Biochemist: What are the two sequences?

Structural biologist: The target is a DUF5666 domain-containing protein from Bacteroidota: MTRYFTAALILLLMSCSGNSTETKDKDKYQKSQESMEEVEQKNPQRFLSAKIDTKKNLLGQTVVKGTITSTAKIVSFKDVSITLRFFSKTGALLEEDQDTVFETVSPGSSVKFKTKYFAPKDSDSVSVTVTGAKL

The starting design is a 71-residue minibinder: QRRLSKKERRKLMYRKMKEILEEYLAAGEEATEEEREEFEELLDEFRDMYGDPPDDEGAELIRLYKKLKAQ

This is the structural model for those sequences.
Amino acid sequence: MTRYFTAALILLLMSCSGNSTETKDKDKYQKSQESMEEVEQKNPQRFLSAKIDTKKNLLGQTVVKGTITSTAKIVSFKDVSITLRFFSKTGALLEEDQDTVFETVSPGSSVKFKTKYFAPKDSDSVSVTVTGAKL
Amino acid sequence: QRRLSKKERRKLMYRKMKEILEEYLAAGEEATEEEREEFEELLDEFRDMYGDPPDDEGAELIRLYKKLKAQ
């Protein structure tokens, strides 16, 4: 007798609980992807990084070979905007140059680029920052 | 702010390429394989900048490089 009443109570609780649990954010997955897509679209520089290697050529130009990597999950980026900064041996900023990499970077992928500069006098090092992209 | 115009950059490139090619020719030095590849890359870049037909500066650089290759 007591066992049957206990089982009935449990079934009622599971029915109410199950119904509430089963109707949990049915769009949760889709809404989460839409939110991430918006973040990626609005903030490309958060999901793009660049690494460079530099050499001098016969003309004394600084040859910049780089790789742009995307950590985005959904959005492809194109026309990646970069800023190159040239520093003296003592770390003084000598020049900023802006450039665009006309490649498409798929989610989780990388692209290579090469560019050449007549660097300012006394330049010792170069850094790169991704500043934006198009969709 | 050191951004050279496209025309100024081309002129600087012409002067530097001519100077180096003439130095190699005057010294009678053979270019290494790496140096030849680099000269050819630079000539291609210069050609892209002056379009068709080649101008006198482009033709001069090509002439100097052909002399260097022949020695």

Biochemist: And the site?

Structural biologist: The target offers greasy loop residues, Leu58, Leu59 and Phe118, beside strands bearing Lys55, Lys114, Lys116 and an acidic stretch, Glu95 to Asp97. The binder faces them with helices 1 and 2 and its N-terminal loop. Structures and binding changes alike are computed, not measured. Residues are the binder's unless I assign them to the target.

Biochemist: Take E38D, L42G and A59K. Glu38 meets target Asn57 and Leu58, hydrogen-bonding to the latter's backbone; Leu42 meets target Leu59; Ala59, in helix 3, has no steady partner. Gain or loss?

Structural biologist: A predicted loss, so the start remains the incumbent, our best so far. No reliable pose emerges, and the three edits cannot be separated.

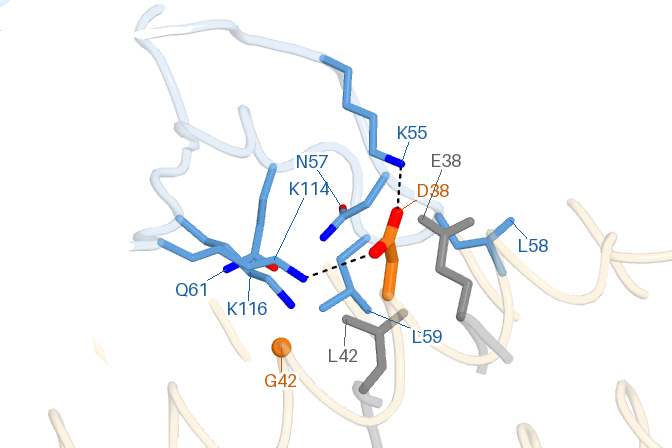
E38D and L42G near target Asn57, Leu58 and Leu59, with old side chains gray, new ones orange and target residues blue. Dashes in these pictures mark polar contacts in a single prediction; the text counts only contacts that most of the models share.

Biochemist: Are E35L and L42Y deleterious? Those helix 2 positions lie against target Leu58 and Leu59, respectively.

Structural biologist: Yes, by prediction, and the placement is uncertain. Tyrosine may be too bulky there.

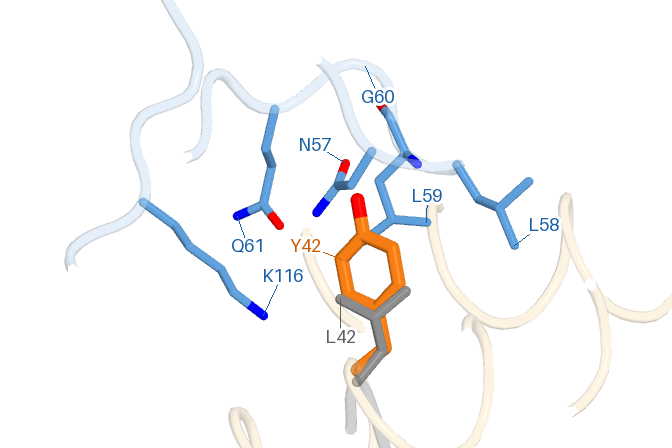
L42Y, overlaid on the earlier pose, near target Leu59 and Gln61.

Biochemist: Next, L12I, K16L, F39L and E41V. Leu12 touches target Phe118, Lys16 target Leu59 and Phe118, and Phe39 target Leu58; Glu41 forms salt bridges with target Lys114 and Lys116. Is stronger binding predicted?

Structural biologist: No, weaker, without a dependable pose. Valine cannot pair with lysines, which may contribute.

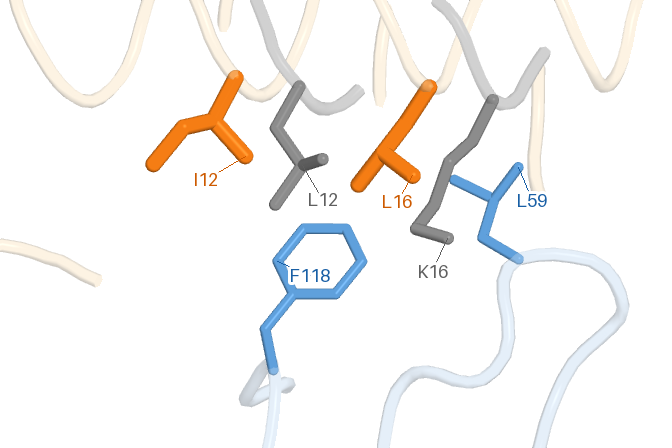
K16L and L12I, overlaid on the earlier pose, with target Leu59 and Phe118.

Biochemist: Would R2N, E45D and P54I change anything? Arg2 grazes target Glu95, Glu45 pairs with target Lys116, and Pro54 sits in a loop without a partner.

Structural biologist: Yes, modelled binding strengthens, making this the incumbent. Asn2 rests against target Glu95, Asp45 keeps the salt bridge, and Ile54 makes no steady contact. The smaller side chains at 2 and 45 may fit more snugly, though neither is isolated.

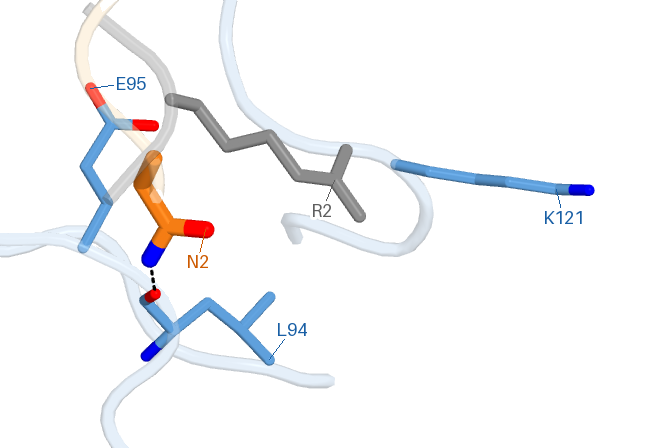
R2N with target Leu94, Glu95 and Lys121.

Biochemist: Gain or loss for M13V, E38L and E41D? Met13 touches target Leu59, Glu38 binds the target's Leu58 backbone, and Glu41 bridges target Lys114 and Lys116.

Structural biologist: A large predicted loss, with no trustworthy pose. Leucine's side chain cannot hydrogen-bond, aspartate has less reach, and valine suits helices poorly; any could matter.

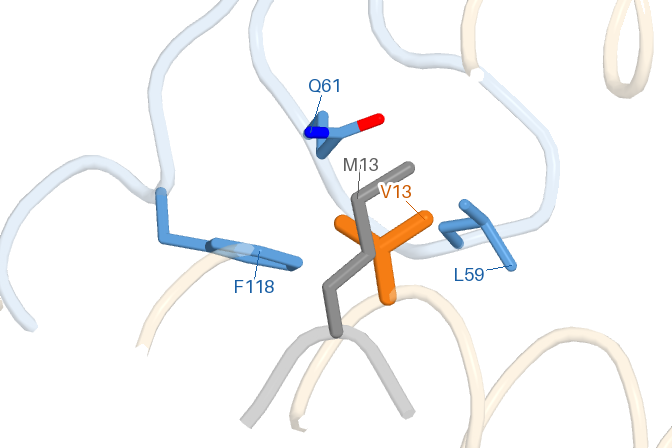
M13V with target Leu59, Gln61 and Phe118.

Biochemist: Do K16D, M17Q and E35D harm binding? The old residues lie against target Phe118, Leu59 and Leu58, in that order.

Structural biologist: Yes, severely in the model, which cannot place the binder convincingly. Shorter or more polar side chains probably cover those greasy residues poorly.

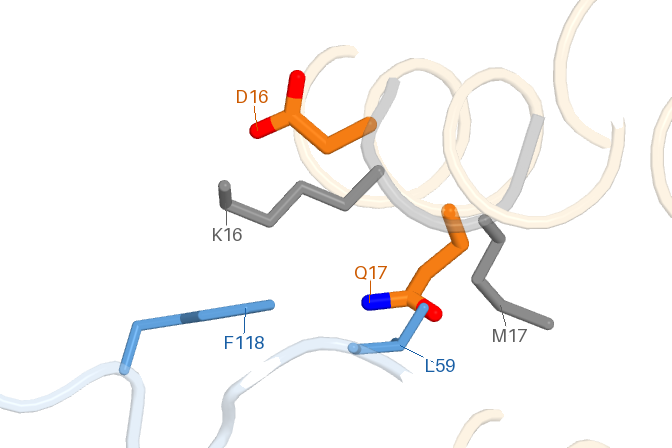
M17Q and K16D, overlaid on the earlier pose, with target Leu59 and Phe118.

Biochemist: Should N2R, K16E, E38Q and F39L bind more strongly? Asn2 touches target Glu95, Lys16 target Phe118, Glu38 target Asn57 and Leu58, and Phe39 target Leu58.

Structural biologist: No, more weakly, the model suggests. Arg2 loses its contact, while the others keep theirs, including Gln38's backbone hydrogen bond. That may implicate position 2, but charge and size change elsewhere too.

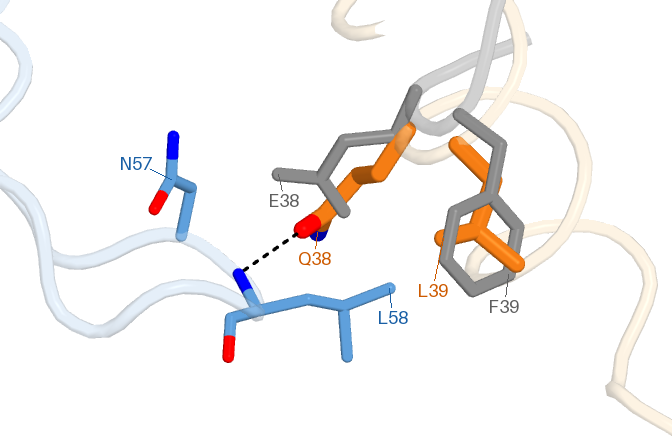
E38Q and F39L with target Asn57 and Leu58.

Biochemist: Would M13L and I20K make a difference? In helix 1, Met13 contacts target Leu59, and Ile20 skims target Leu58 and Leu59.

Structural biologist: Yes, predicted binding improves, and both edits enter the incumbent. Leu13 lightly touches target Leu59, Gln61 and Phe118, Lys20 settles against target Leu59, and Glu38 leaves target Asn57. Lysine's long hydrocarbon stem may cover the leucine while its charge stays in water.

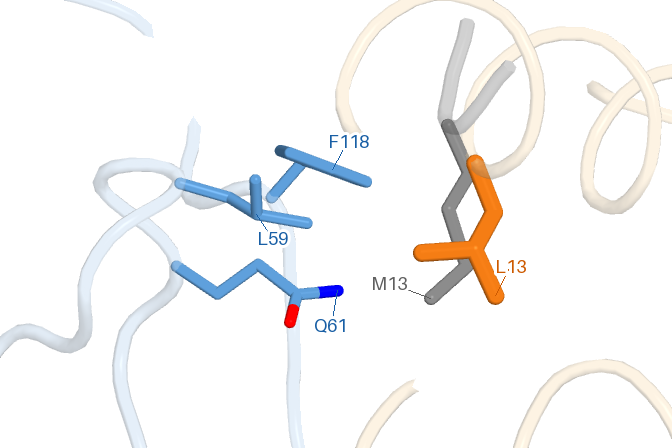
M13L with target Leu59, Gln61 and Phe118.

Biochemist: Now L13I, Y24I, E38A and F39I. Leu13 has those light contacts, Tyr24 grazes target Leu58, and Glu38 and Phe39 lie against it. Gain or loss?

Structural biologist: A large computed loss. Ile13 meets target Phe118, Ala38 and Ile39 still touch target Leu58, and Gln1 gains hydrogen bonds. But Ile24 loses contact, Ala38 lacks the backbone bond, Lys20 and Glu35 leave the target's leucines, and Glu41 releases target Lys116. Those losses probably outweigh the gains.

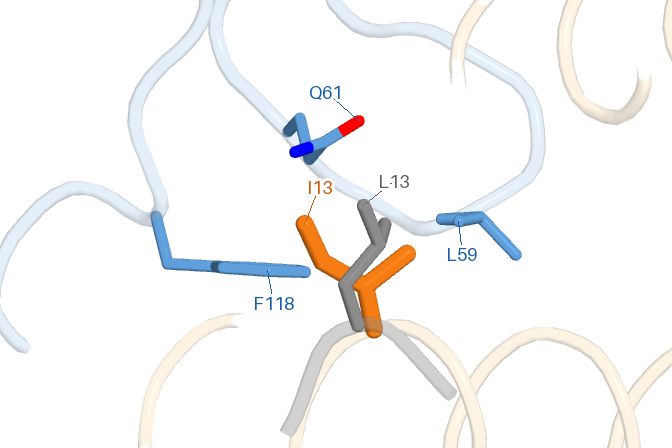
L13I with target Leu59, Gln61 and Phe118.

Biochemist: Are Q1R, N2D and K20F deleterious? Gln1 and Asn2 brush the target's acidic stretch; Lys20 touches target Leu59.

Structural biologist: Yes, in the prediction. Arg1 still only grazes the stretch, and Asp2 loses contact, perhaps through charge repulsion. Phe20 reaches both target leucines, so added greasy contact guarantees nothing.

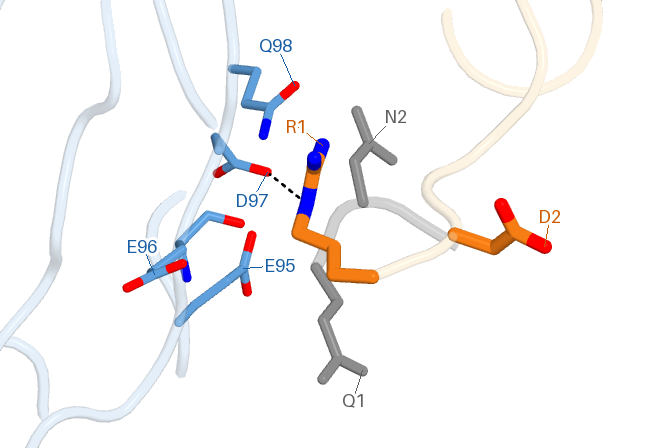
Q1R and N2D with target Glu95, Glu96 and Asp97.

Biochemist: Is tighter binding expected from L12Q, F39T, E41N and D45Q? Leu12 covers target Phe118, Phe39 covers target Leu58, and Glu41 and Asp45 pair with the target's lysines.

Structural biologist: No, far weaker binding is predicted, with no credible pose. Removing both charges and two hydrophobic side chains plausibly undermines both kinds of contact.

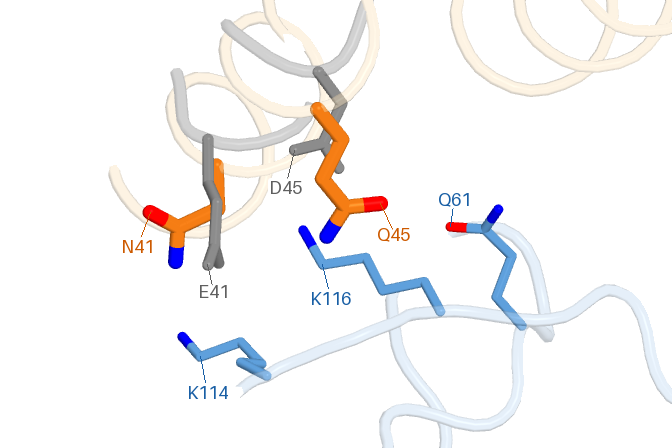
D45Q and E41N, overlaid on the earlier pose, with target Lys114 and Lys116.

Biochemist: Would Q1N and L42R alter binding? Gln1 skims target Glu95 and Glu96; Leu42 touches target Leu59.

Structural biologist: Yes, it is predicted to be much weaker, and the pose is unresolved. Arginine may crowd the site or repel target Lys116.

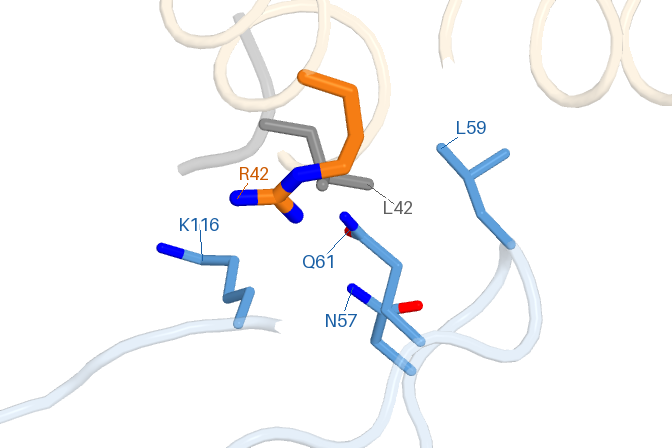
L42R with target Leu59, Gln61 and Lys116.

Biochemist: Gain or loss for N2H and E38W? Asn2 grazes target Glu95 and Asp97; Glu38 holds the target's Leu58 backbone.

Structural biologist: A modelled loss. Trp38 spreads across target Lys55, Asn57, Leu58 and Val63, and Lys20 reaches target Leu58. Yet the hydrogen bond goes, His2 disengages, and Met17 leaves target Leu59. Bulk may be a poor substitute for that bond.

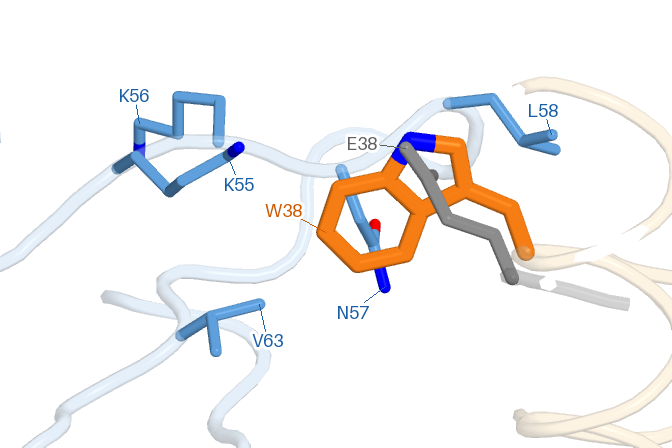
E38W with target Lys55, Asn57, Leu58 and Val63.

Biochemist: Are Q1K, K20A and Y24L harmful? Gln1 brushes the target's acidic stretch, Lys20 touches target Leu59, and Tyr24 grazes target Leu58.

Structural biologist: Yes, computed binding falls. Lys1 skims target Leu94, Ala20 hardly reaches the target's leucines, and Leu24 loses contact. Glu38 regains target Asn57, but Glu41 loses both salt bridges. Trimming helix 1's side chains may shift the binder.

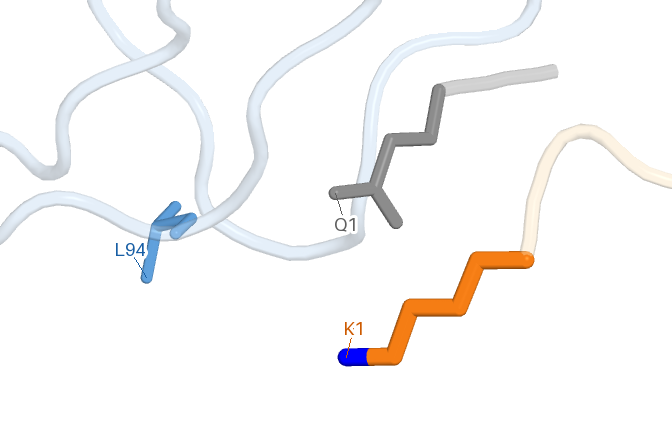
Q1K by target Leu94, with the old binder overlaid on the new pose.

Biochemist: Should Q1N, L42G, M49L and Y50G bind more strongly? Gln1 skims target Glu95 and Glu96, and Leu42 touches target Leu59. Met49, in helix 2, and Tyr50, in the following loop, lack steady partners.

Structural biologist: Yes, by prediction, so this becomes the incumbent. Asn1 brushes target Glu95, Asp97, Gln98 and Tyr117, while Gly42, Leu49 and Gly50 make no steady contact. Elsewhere, Glu34 pairs with target Lys55, Lys20 reaches target Leu58, and Glu38 regains target Asn57. Less bulk may let helix 2 reseat, but Q1N and L42G each appeared in a losing variant, so the combination seems to matter.

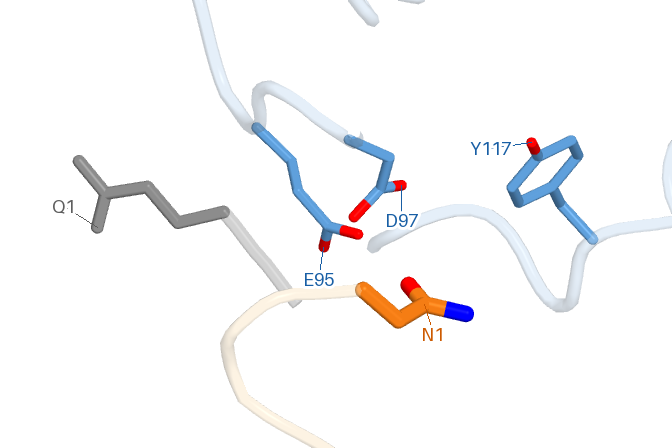
Q1N by target Glu95, Asp97 and Tyr117, with the old binder overlaid on the new pose.

Biochemist: Would L12A, E35R, F39Y and E41D change binding? Leu12 meets target Phe118, Glu35 target Leu58, Phe39 both target leucines, and Glu41 target Lys114 and Lys116.

Structural biologist: Yes, it weakens sharply in the model, leaving no reliable pose. Alanine covers less, tyrosine adds a hydroxyl, arginine reverses a charge and aspartate shortens the reach; the blame cannot be divided.

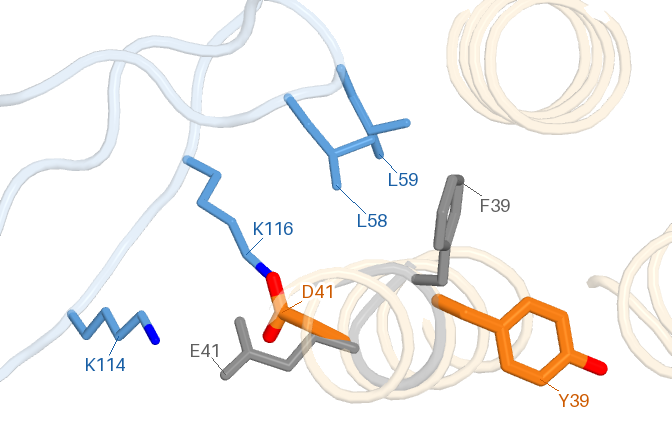
E41D and F39Y, overlaid on the earlier pose, with target Leu58, Leu59, Lys114 and Lys116.

Biochemist: Gain or loss for R15K and E38D? Arg15, in helix 1, has no steady partner; Glu38 touches target Asn57 and binds the target's Leu58 backbone.

Structural biologist: A predicted wash, so the incumbent stays. Lys15 remains unengaged. Asp38 loses target Asn57 but keeps the hydrogen bond, which may be what counts. Arg3's backbone now bonds to target Asp97, and Tyr24 meets target Leu58.

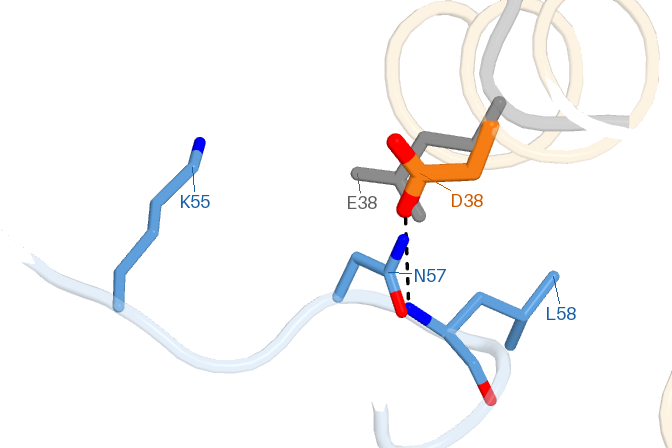
E38D with target Lys55, Asn57 and Leu58.

Biochemist: Which design is best overall?

Structural biologist: The one carrying Q1N, R2N, M13L, I20K, L42G, E45D, M49L, Y50G and P54I. Its predicted binding far surpasses the start's, and its modelled interface is confident: NNRLSKKERRKLLYRKMKEKLEEYLAAGEEATEEEREEFEEGLDDFRDLGGDPIDDEGAELIRLYKKLKAQ

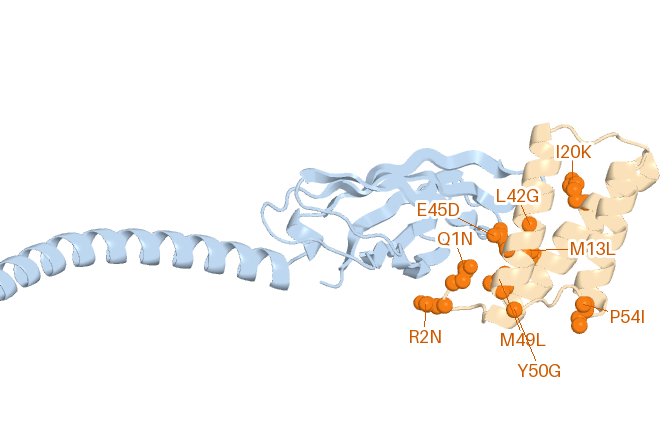
The final complex, with the target pale blue, the binder pale orange and side chains that differ from the start as orange spheres.

Biochemist: What does this target want from a binder?

Structural biologist: The predictions favor hydrocarbon over its greasy loops: Leu12, Leu13 and Lys16's stem on target Phe118, and Met17, Lys20, Glu35 and Phe39 around target Leu58 and Leu59. They favor acids facing its lysines: Glu34 for target Lys55, Glu41 for target Lys114 and Lys116, and Asp45 for target Lys116. At 38, glutamate or aspartate can hydrogen-bond to the target's Leu58 backbone, and asparagines seem to suit positions 1 and 2.

Since edits came in groups, the cautions are inferences. The predictions disfavor tyrosine or arginine at 42, nonpolar residues at 38, shortening or neutralizing Glu41, and short polar replacements over the greasy patch.